User: The target is an HTH luxR-type domain-containing protein from Phycisphaerae bacterium, possibly just one domain of it: MDQSMPMFTDREWDGLAGSIPLSARQFDISRCLFRGLGDKQIAQELGISMSTVRTHMSRLFDKAGTQDRVGYILFLTNHFLDECRKQGCPHRQ

The starting binder is a nanobody: EVQLVESGGGLVQAGGSLRLSCVASGITVSLNTLAWYRQPPGNERDWVATISPRRIGGADSVKGRFTVSRDNAKNTLYLQMNSLEPEDTATYYCWDYNSKIWGQGTLVTVSS

The predicted pose of the binder on its target:
Amino acid sequence: MDQSMPMFTDREWDGLAGSIPLSARQFDISRCLFRGLGDKQIAQELGISMSTVRTHMSRLFDKAGTQDRVGYILFLTNHFLDECRKQGCPHRQ
Amino acid sequence: EVQLVESGGGLVQAGGSLRLSCVASGITVSLNTLAWYRQPPGNERDWVATISPRRIGGADSVKGRFTVSRDNAKNTLYLQMNSLEPEDTATYYCWDYNSKIWGQGTLVTVSS
Repeated sequence: MDQSMPMFTDREWDGLAGSIPLSARQFDISRCLFRGLGDKQIAQELGISMSTVRTHMSRLFDKAGTQDRVGYILFLTNHFLDECRKQGCPHRQ
Repeated sequence: EVQLVESGGGLVQAGGSLRLSCVASGITVSLNTLAWYRQPPGNERDWVATISPRRIGGADSVKGRFTVSRDNAKNTLYLQMNSLEPEDTATYYCWDYNSKIWGQGTLVTVSS
């Protein structure tokens, strides 16, 4: 149960969408990445080709200034943790 | 306190060039991830380009025409814009991902 829980709740994702200038599609990709989905699974989830997924991911990493999906996950997690520290920890969900 | 101040905008003919500057204080440009965004009239802010210690990237719409760079001694971020087109008309903003601070923006108008 707990090991399958998403890293961020829907409310936490909504908060991130309001504070980081990422597009709705970029947040969709980010949600998939945080679920541990691979490129094929993301393509199926979003109804797009694998090559389109890879293009979106490359653009996302370019936008975030990160080298790969691990770097991007850390980027977004650090952003969330920074907001949490300013507003109080632990999580508010 | 983090502050970002853009300059260099103006009116330019299609095909022309401009260089925008973003002077930073309260952060070290070479250690942070910074980006240029633009807001066309009546539209949302769109990502233009990002520079970090590890990666430089730009939006497909400006790829090959715009180059982001920095001058560490002046603590300044630049956007070199070449082969400007009327659709590049927008207010250009500097953004620091860590502090989540926007600059005030600088207007670029590209006439045909």

Where do they meet?

Reply: The target offers a helix carrying Arg59, Asp62 and Lys63, the following Gly65 to Gln67 loop, and a patch where Ile20, Pro21 and Leu22 neighbor Phe75 and His79. The nanobody, numbered sequentially, meets this site with CDR2, CDR3 and some framework. All structures and changes in binding here are computed, not measured. The reference is the best design so far, and each new design builds on it.

User: Determine whether the design with Thr50Tyr and Arg55Ile retains, exceeds or falls short of the starting binding.

Reply: It is predicted to fall far short. In the reference's CDR2, Thr50 hydrogen-bonds to the backbone of target Lys63, while Arg55 forms a salt bridge with target Asp62. The new design has no reliable placement. Tyrosine may be too bulky and isoleucine has no charge, but their effects cannot be separated.

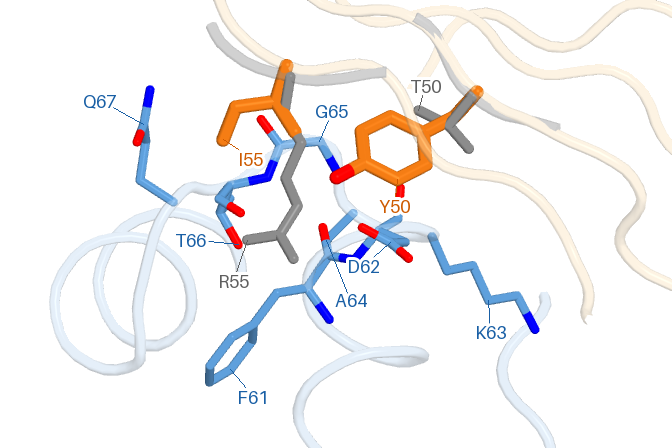
Thr50Tyr and Arg55Ile laid onto the earlier pose near target Asp62 and Lys63, with old side chains gray, new ones orange and target residues blue. Here and below, any dashes link polar atoms that lie close in one sampled model; the text goes by what most predictions agree on, which may be fewer bonds.

User: Quick question: do Thr50Ser and Ser52Arg make it bind better?

Reply: No, predicted binding is far worse. Ser52, also in CDR2, normally hydrogen-bonds to the backbone of target Gly65, and arginine may not fit that close approach. Serine at 50 keeps a hydroxyl but loses a methyl group. With no dependable pose, either could be responsible.

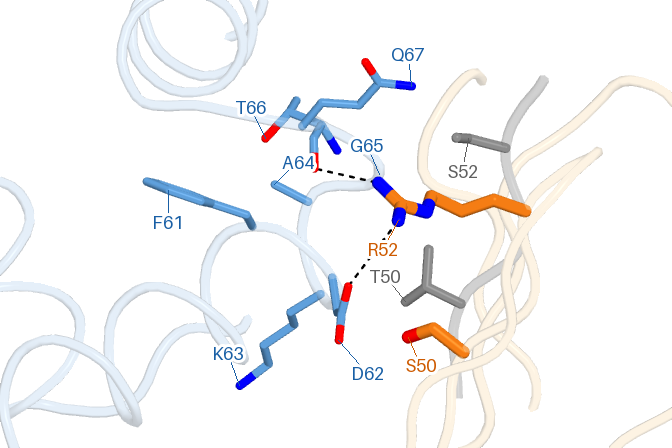
Thr50Ser and Ser52Arg with target Phe61 through Gln67.

User: Does Thr50Gln alone render the binder less effective?

Reply: Yes, much less effective in the prediction, which finds no convincing pose. Glutamine can hydrogen-bond, but its longer reach probably suits the backbone of target Lys63 less well than threonine's compact hydroxyl does.

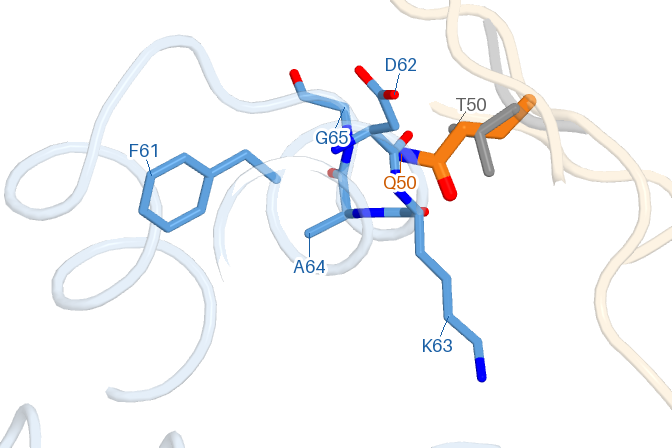
Thr50Gln laid onto the earlier pose beside target Phe61 through Gly65.

User: Indicate whether Ser52Pro with Tyr97Lys raises, lowers or preserves binding.

Reply: It lowers predicted binding sharply, leaving the pose uncertain. Tyr97, in CDR3, rests against target Phe75 and hydrogen-bonds to the target's Lys63 backbone. Lysine removes that aromatic surface, while proline removes the hydroxyl facing target Gly65. Both are plausible costs.

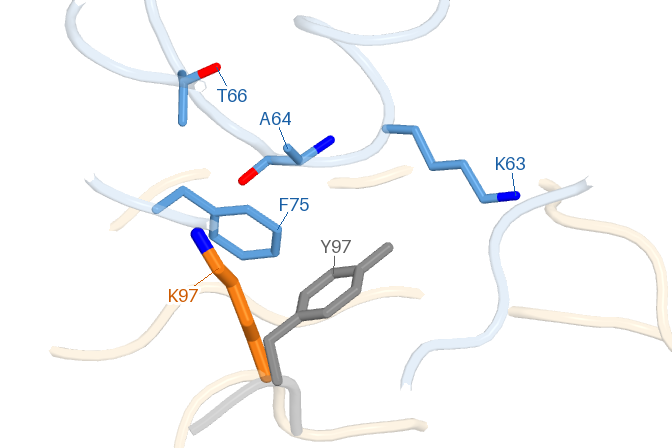
Tyr97Lys laid onto the earlier pose near target Lys63 and Phe75.

User: Does Tyr97Trp weaken or strengthen binding?

Reply: It greatly strengthens predicted binding. Tryptophan keeps tyrosine's contacts and also reaches target Ile20, Pro21, Leu22 and His79. Its larger ring system probably covers this mostly hydrophobic patch more fully. Binder Lys100 also gains contact with target Ser19 and Ile20, although some CDR2 contacts slip. This design becomes the reference.

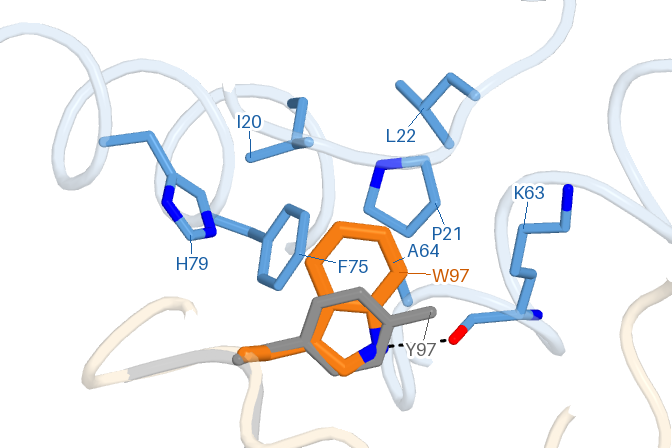
Tyr97Trp among target Ile20, Pro21, Leu22, Lys63, Phe75 and His79.

User: Compare the Ser52Gln design with the reference: which binds more tightly?

Reply: The reference, by a wide predicted margin. Serine's hydrogen bond to target Gly65 gives way to no settled pose at all. This mutation stands alone, so it suggests that a longer polar side chain cannot stand in for serine.

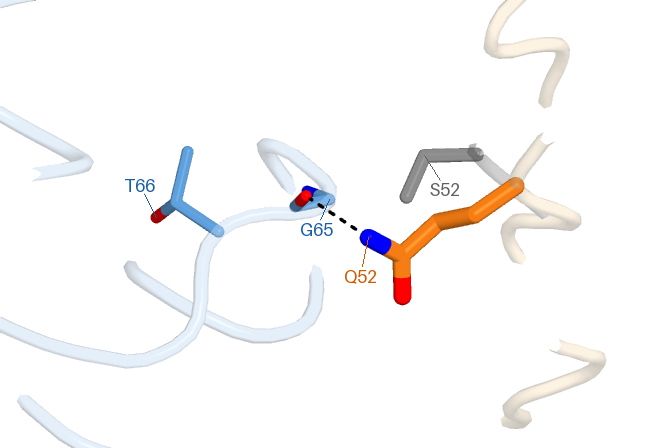
Ser52Gln beside target Gly65 and Thr66.

User: Does Trp97Asn retain, exceed or fall short of the reference's binding?

Reply: It falls far short in the prediction, and the binder cannot be placed reliably. Asparagine can donate a hydrogen bond, but it is small and polar, so it presumably cannot replace tryptophan's coverage of target Ile20, Leu22 and Phe75.

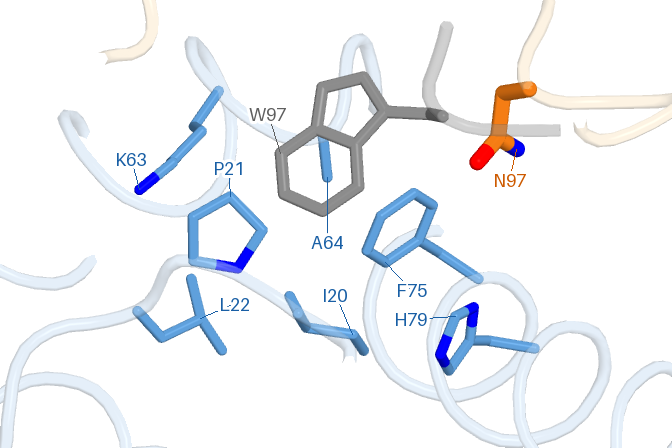
Trp97Asn with target Ile20, Pro21, Leu22 and Phe75.

User: Do Gly57Arg and Lys100Ser improve binding?

Reply: No, it is predicted to bind worse. In CDR2, Gly57 only grazes target Asp62, and arginine adds a salt bridge there. In CDR3, however, Ser100 hydrogen-bonds to target His79 while giving up lysine's salt bridges to Asp82 and Glu83 and its contact with Ser19 and Ile20. That loss may outweigh the gain, though neither mutation is isolated.

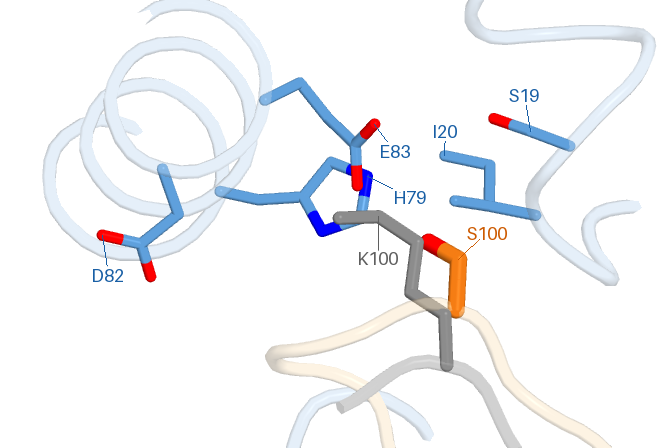
Lys100Ser near target Ser19, Ile20, His79, Asp82 and Glu83.

User: Do Ser52Gln and Lys100Asn together render the binder less effective?

Reply: Yes, far less effective as modelled. The binder adopts a different pose, with Gln52 against target Phe75 instead of Gly65, and Asn100 against target Pro21, away from the acidic pair. Ser52Gln is already damaging alone, so this says little about Lys100Asn.

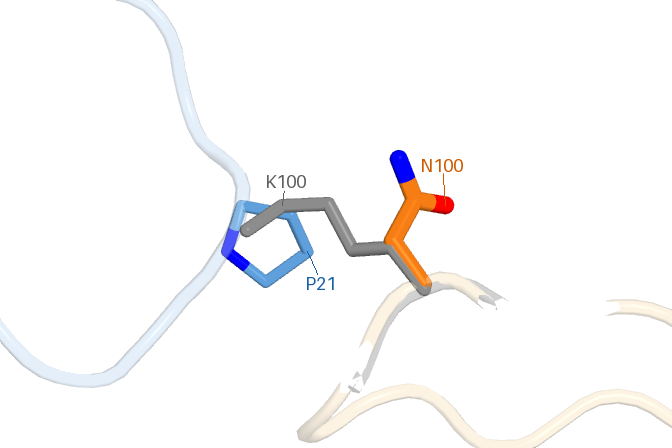
Lys100Asn near target Pro21, with the old binder laid onto the new pose.

User: Does Thr50Asn raise, lower or preserve binding?

Reply: It lowers predicted binding steeply, with no trustworthy pose. Asparagine is close to threonine in size, so bulk is unlikely to be the whole story. The bond to target Lys63 may depend on threonine's particular shape and hydroxyl position.

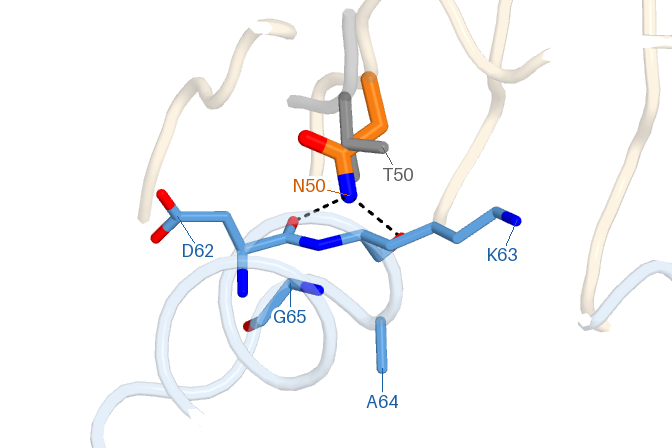
Thr50Asn beside target Asp62 through Gly65.

User: Do Pro53Arg and Arg54Glu weaken or strengthen binding?

Reply: They strengthen it in the prediction, and both carry forward into the new reference. In CDR2, neither residue at 53 steadily touches the target. Arg54 only brushes target Gln67, whereas Glu54 sits against it and makes a backbone hydrogen bond. Binder Arg55 and Trp97 shed some contacts, so the explanation is incomplete. The loop may settle better, but neither mutation can claim the credit.

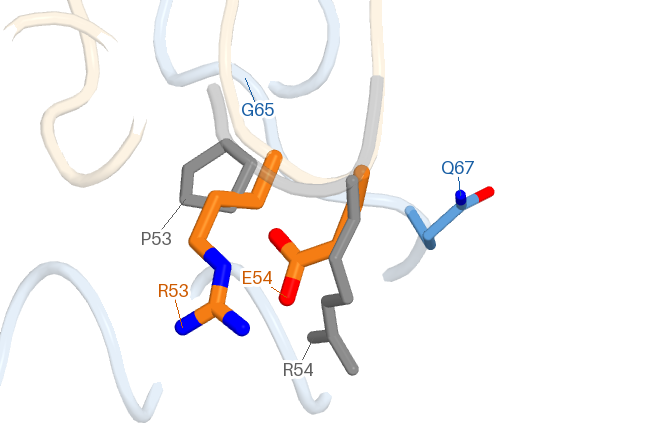
Pro53Arg and Arg54Glu near target Gly65 and Gln67.

User: Which binds more tightly, this reference or the same design with Ser52Gln?

Reply: The reference is predicted to bind far more tightly. Glutamine again leaves the placement unresolved, so changing the neighboring residues does not appear to ease the need for serine opposite target Gly65.

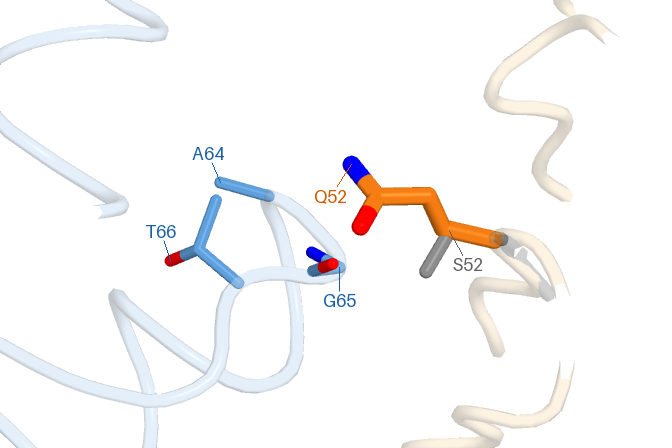
Ser52Gln laid onto the earlier pose beside target Ala64, Gly65 and Thr66.

User: Determine whether Thr33Leu with Gly57Leu retains, exceeds or falls short of the reference.

Reply: Its predicted binding falls far short. Thr33, in CDR1, only skims target Ala64 and Gly65, while Leu33 reaches Phe75. Leu57 leans on target Asp62 and Gly65. Yet binder Ser52 loses its hold on Gly65, and Glu54 loses side-by-side contact with Gln67. The added bulk seems to displace CDR2, so new contacts come at the expense of existing ones.

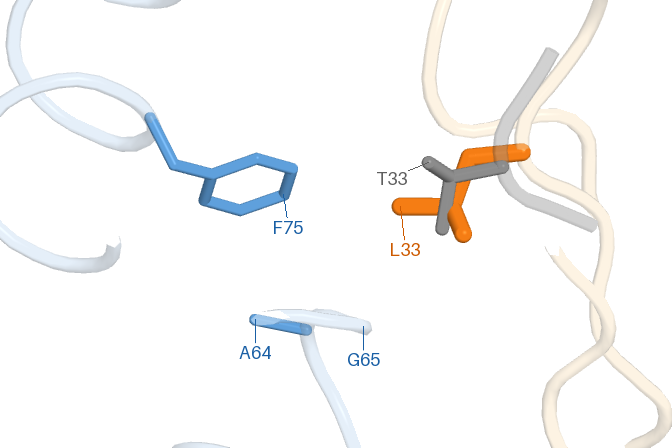
Thr33Leu near target Ala64, Gly65 and Phe75.

User: Quick question: do Thr50Tyr and Gly57Leu help binding?

Reply: No, predicted binding is much worse, and no credible pose emerges. Both add bulk near target Asp62 and Lys63, and tyrosine displaces threonine's hydroxyl. Crowding is a reasonable guess, though neither is tried alone.

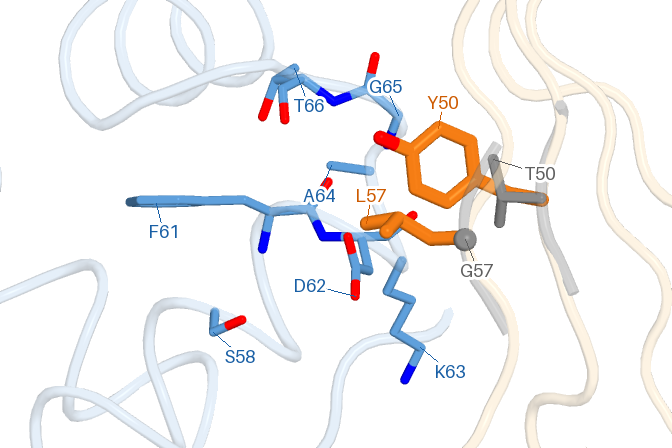
Thr50Tyr and Gly57Leu laid onto the earlier pose near target Asp62, Lys63 and Gly65.

User: Do Ser52Glu and Arg55Asn make the binder less effective?

Reply: Yes, it is predicted to be far less effective. Glu52 still touches target Gly65 but lacks serine's hydrogen bond. Asn55 touches target Gln67 and has no salt bridge to Asp62. The pair removes two polar links and makes CDR2 more negative near an acidic target residue, all of which may contribute.

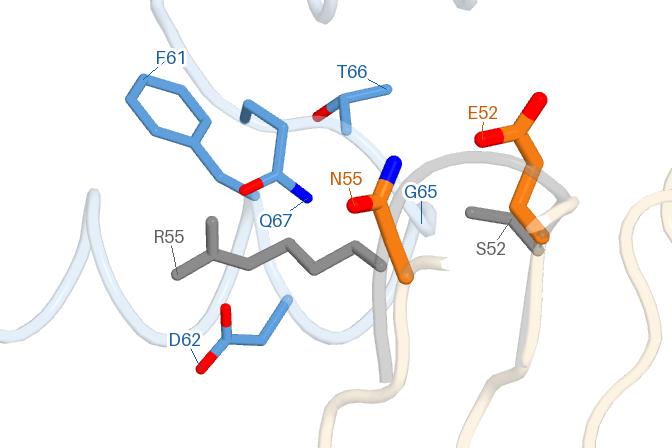
Ser52Glu and Arg55Asn with target Asp62, Gly65 and Gln67.

User: Indicate whether Thr50Gly with Arg55His raises, lowers or preserves binding.

Reply: It lowers predicted binding, though less severely than the other designs that alter Thr50. Gly50 loses contact with target Lys63, and His55 trades the salt bridge to target Asp62 for a hydrogen bond. The pose survives, perhaps because glycine crowds nothing and histidine still engages the aspartate.

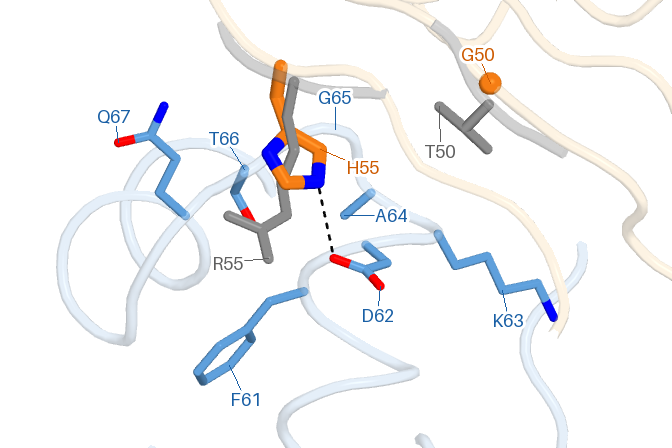
Thr50Gly and Arg55His with target Asp62, Lys63 and Gly65.

User: Do Asn32His and Arg55Lys weaken or strengthen binding?

Reply: They strengthen predicted binding, making this design the reference. Position 32, in CDR1, has no steady target contact before or after. Lys55 keeps the salt bridge to target Asp62 and the contact with Gly65, and additionally lies along Thr66 and Gln67, hydrogen-bonding to the Thr66 backbone. Lysine's slimmer tip may suit this loop, but an indirect contribution from His32 cannot be excluded.

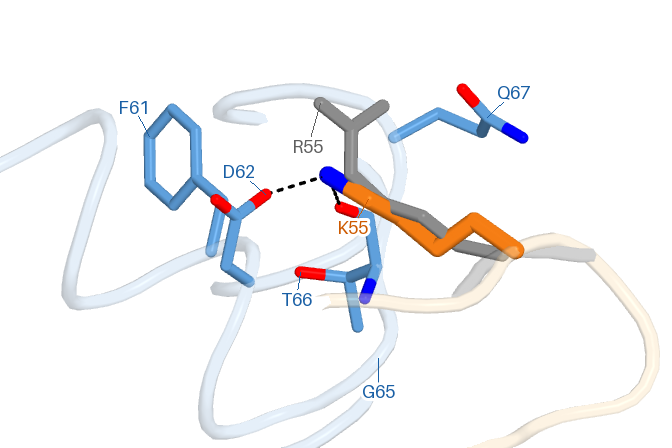
Arg55Lys beside target Asp62, Gly65, Thr66 and Gln67.

User: Compare the design carrying Ser52Ala and Lys55Glu with the reference: which binds more tightly?

Reply: The reference, by a large computed margin. Ala52 touches target Gly65 but has no hydroxyl to bond with it. Glu55 hydrogen-bonds to target Gln67 and abandons Asp62, which probably repels it. Binder Glu54 also loses its grip on Gln67. Either mutation could account for much of the drop.

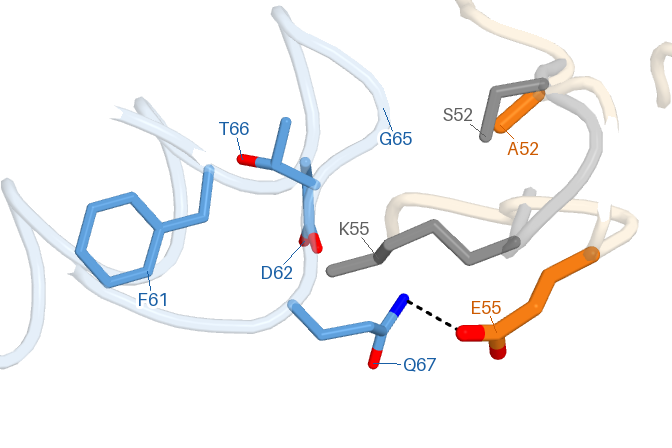
Ser52Ala and Lys55Glu with target Asp62, Gly65 and Gln67.

User: Does Thr33Asn retain, exceed or fall short of the reference's binding?

Reply: It retains about the same predicted binding. Asn33 turns a faint contact with target Ala64 into a hydrogen bond to its backbone, and binder Trp97 gains contacts. Meanwhile, hydrogen bonds from binder Glu54 to target Gln67 and from binder Lys100 to target His79 disappear. The changes seem to cancel, and Thr33 stays.

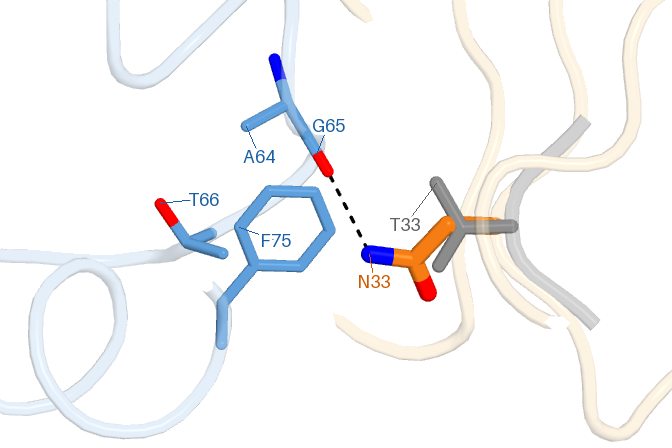
Thr33Asn near target Ala64, Gly65, Thr66 and Phe75.

User: Which design is best overall?

Reply: The one combining Asn32His, Pro53Arg, Arg54Glu, Arg55Lys and Tyr97Trp. It has a confidently modelled interface and is predicted to bind far better than the start.

Its sequence is: EVQLVESGGGLVQAGGSLRLSCVASGITVSLHTLAWYRQPPGNERDWVATISREKIGGADSVKGRFTVSRDNAKNTLYLQMNSLEPEDTATYYCWDWNSKIWGQGTLVTVSS

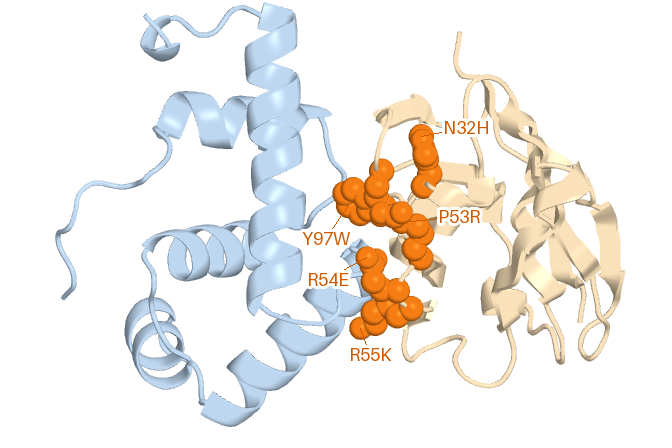
The whole final complex, with the target pale blue, the binder pale orange and side chains that differ from the start as orange spheres.

User: What does this target want from a binder?

Reply: The predictions favor a large aromatic side chain at binder position 97, covering target Ile20, Pro21, Leu22 and Phe75. Tryptophan there is the clearest single gain. Binder Tyr37, Trp95 and Trp102 also surround target Pro21, while Trp47 rests on target Asp62 and Lys63 and Asp60 pairs with target Arg59, though none of these five is varied.

In CDR2, they favor the small hydroxyl side chains Thr50 and Ser52, bonded to the target backbone at Lys63 and Gly65. Every design replacing either fares worse. They also favor positive charge at 55, facing target Asp62, and at 100, facing target Asp82 and Glu83. The best design has lysine at both, and Glu54 against target Gln67, although this evidence comes from paired mutations.

They disfavor longer side chains at 50 or 52, a small polar residue at 97, and designs that neutralize or reverse the charge at 55. Adding leucines at both 33 and 57 is also best avoided, since their extra contacts appear to cost CDR2 its hold on the target backbone.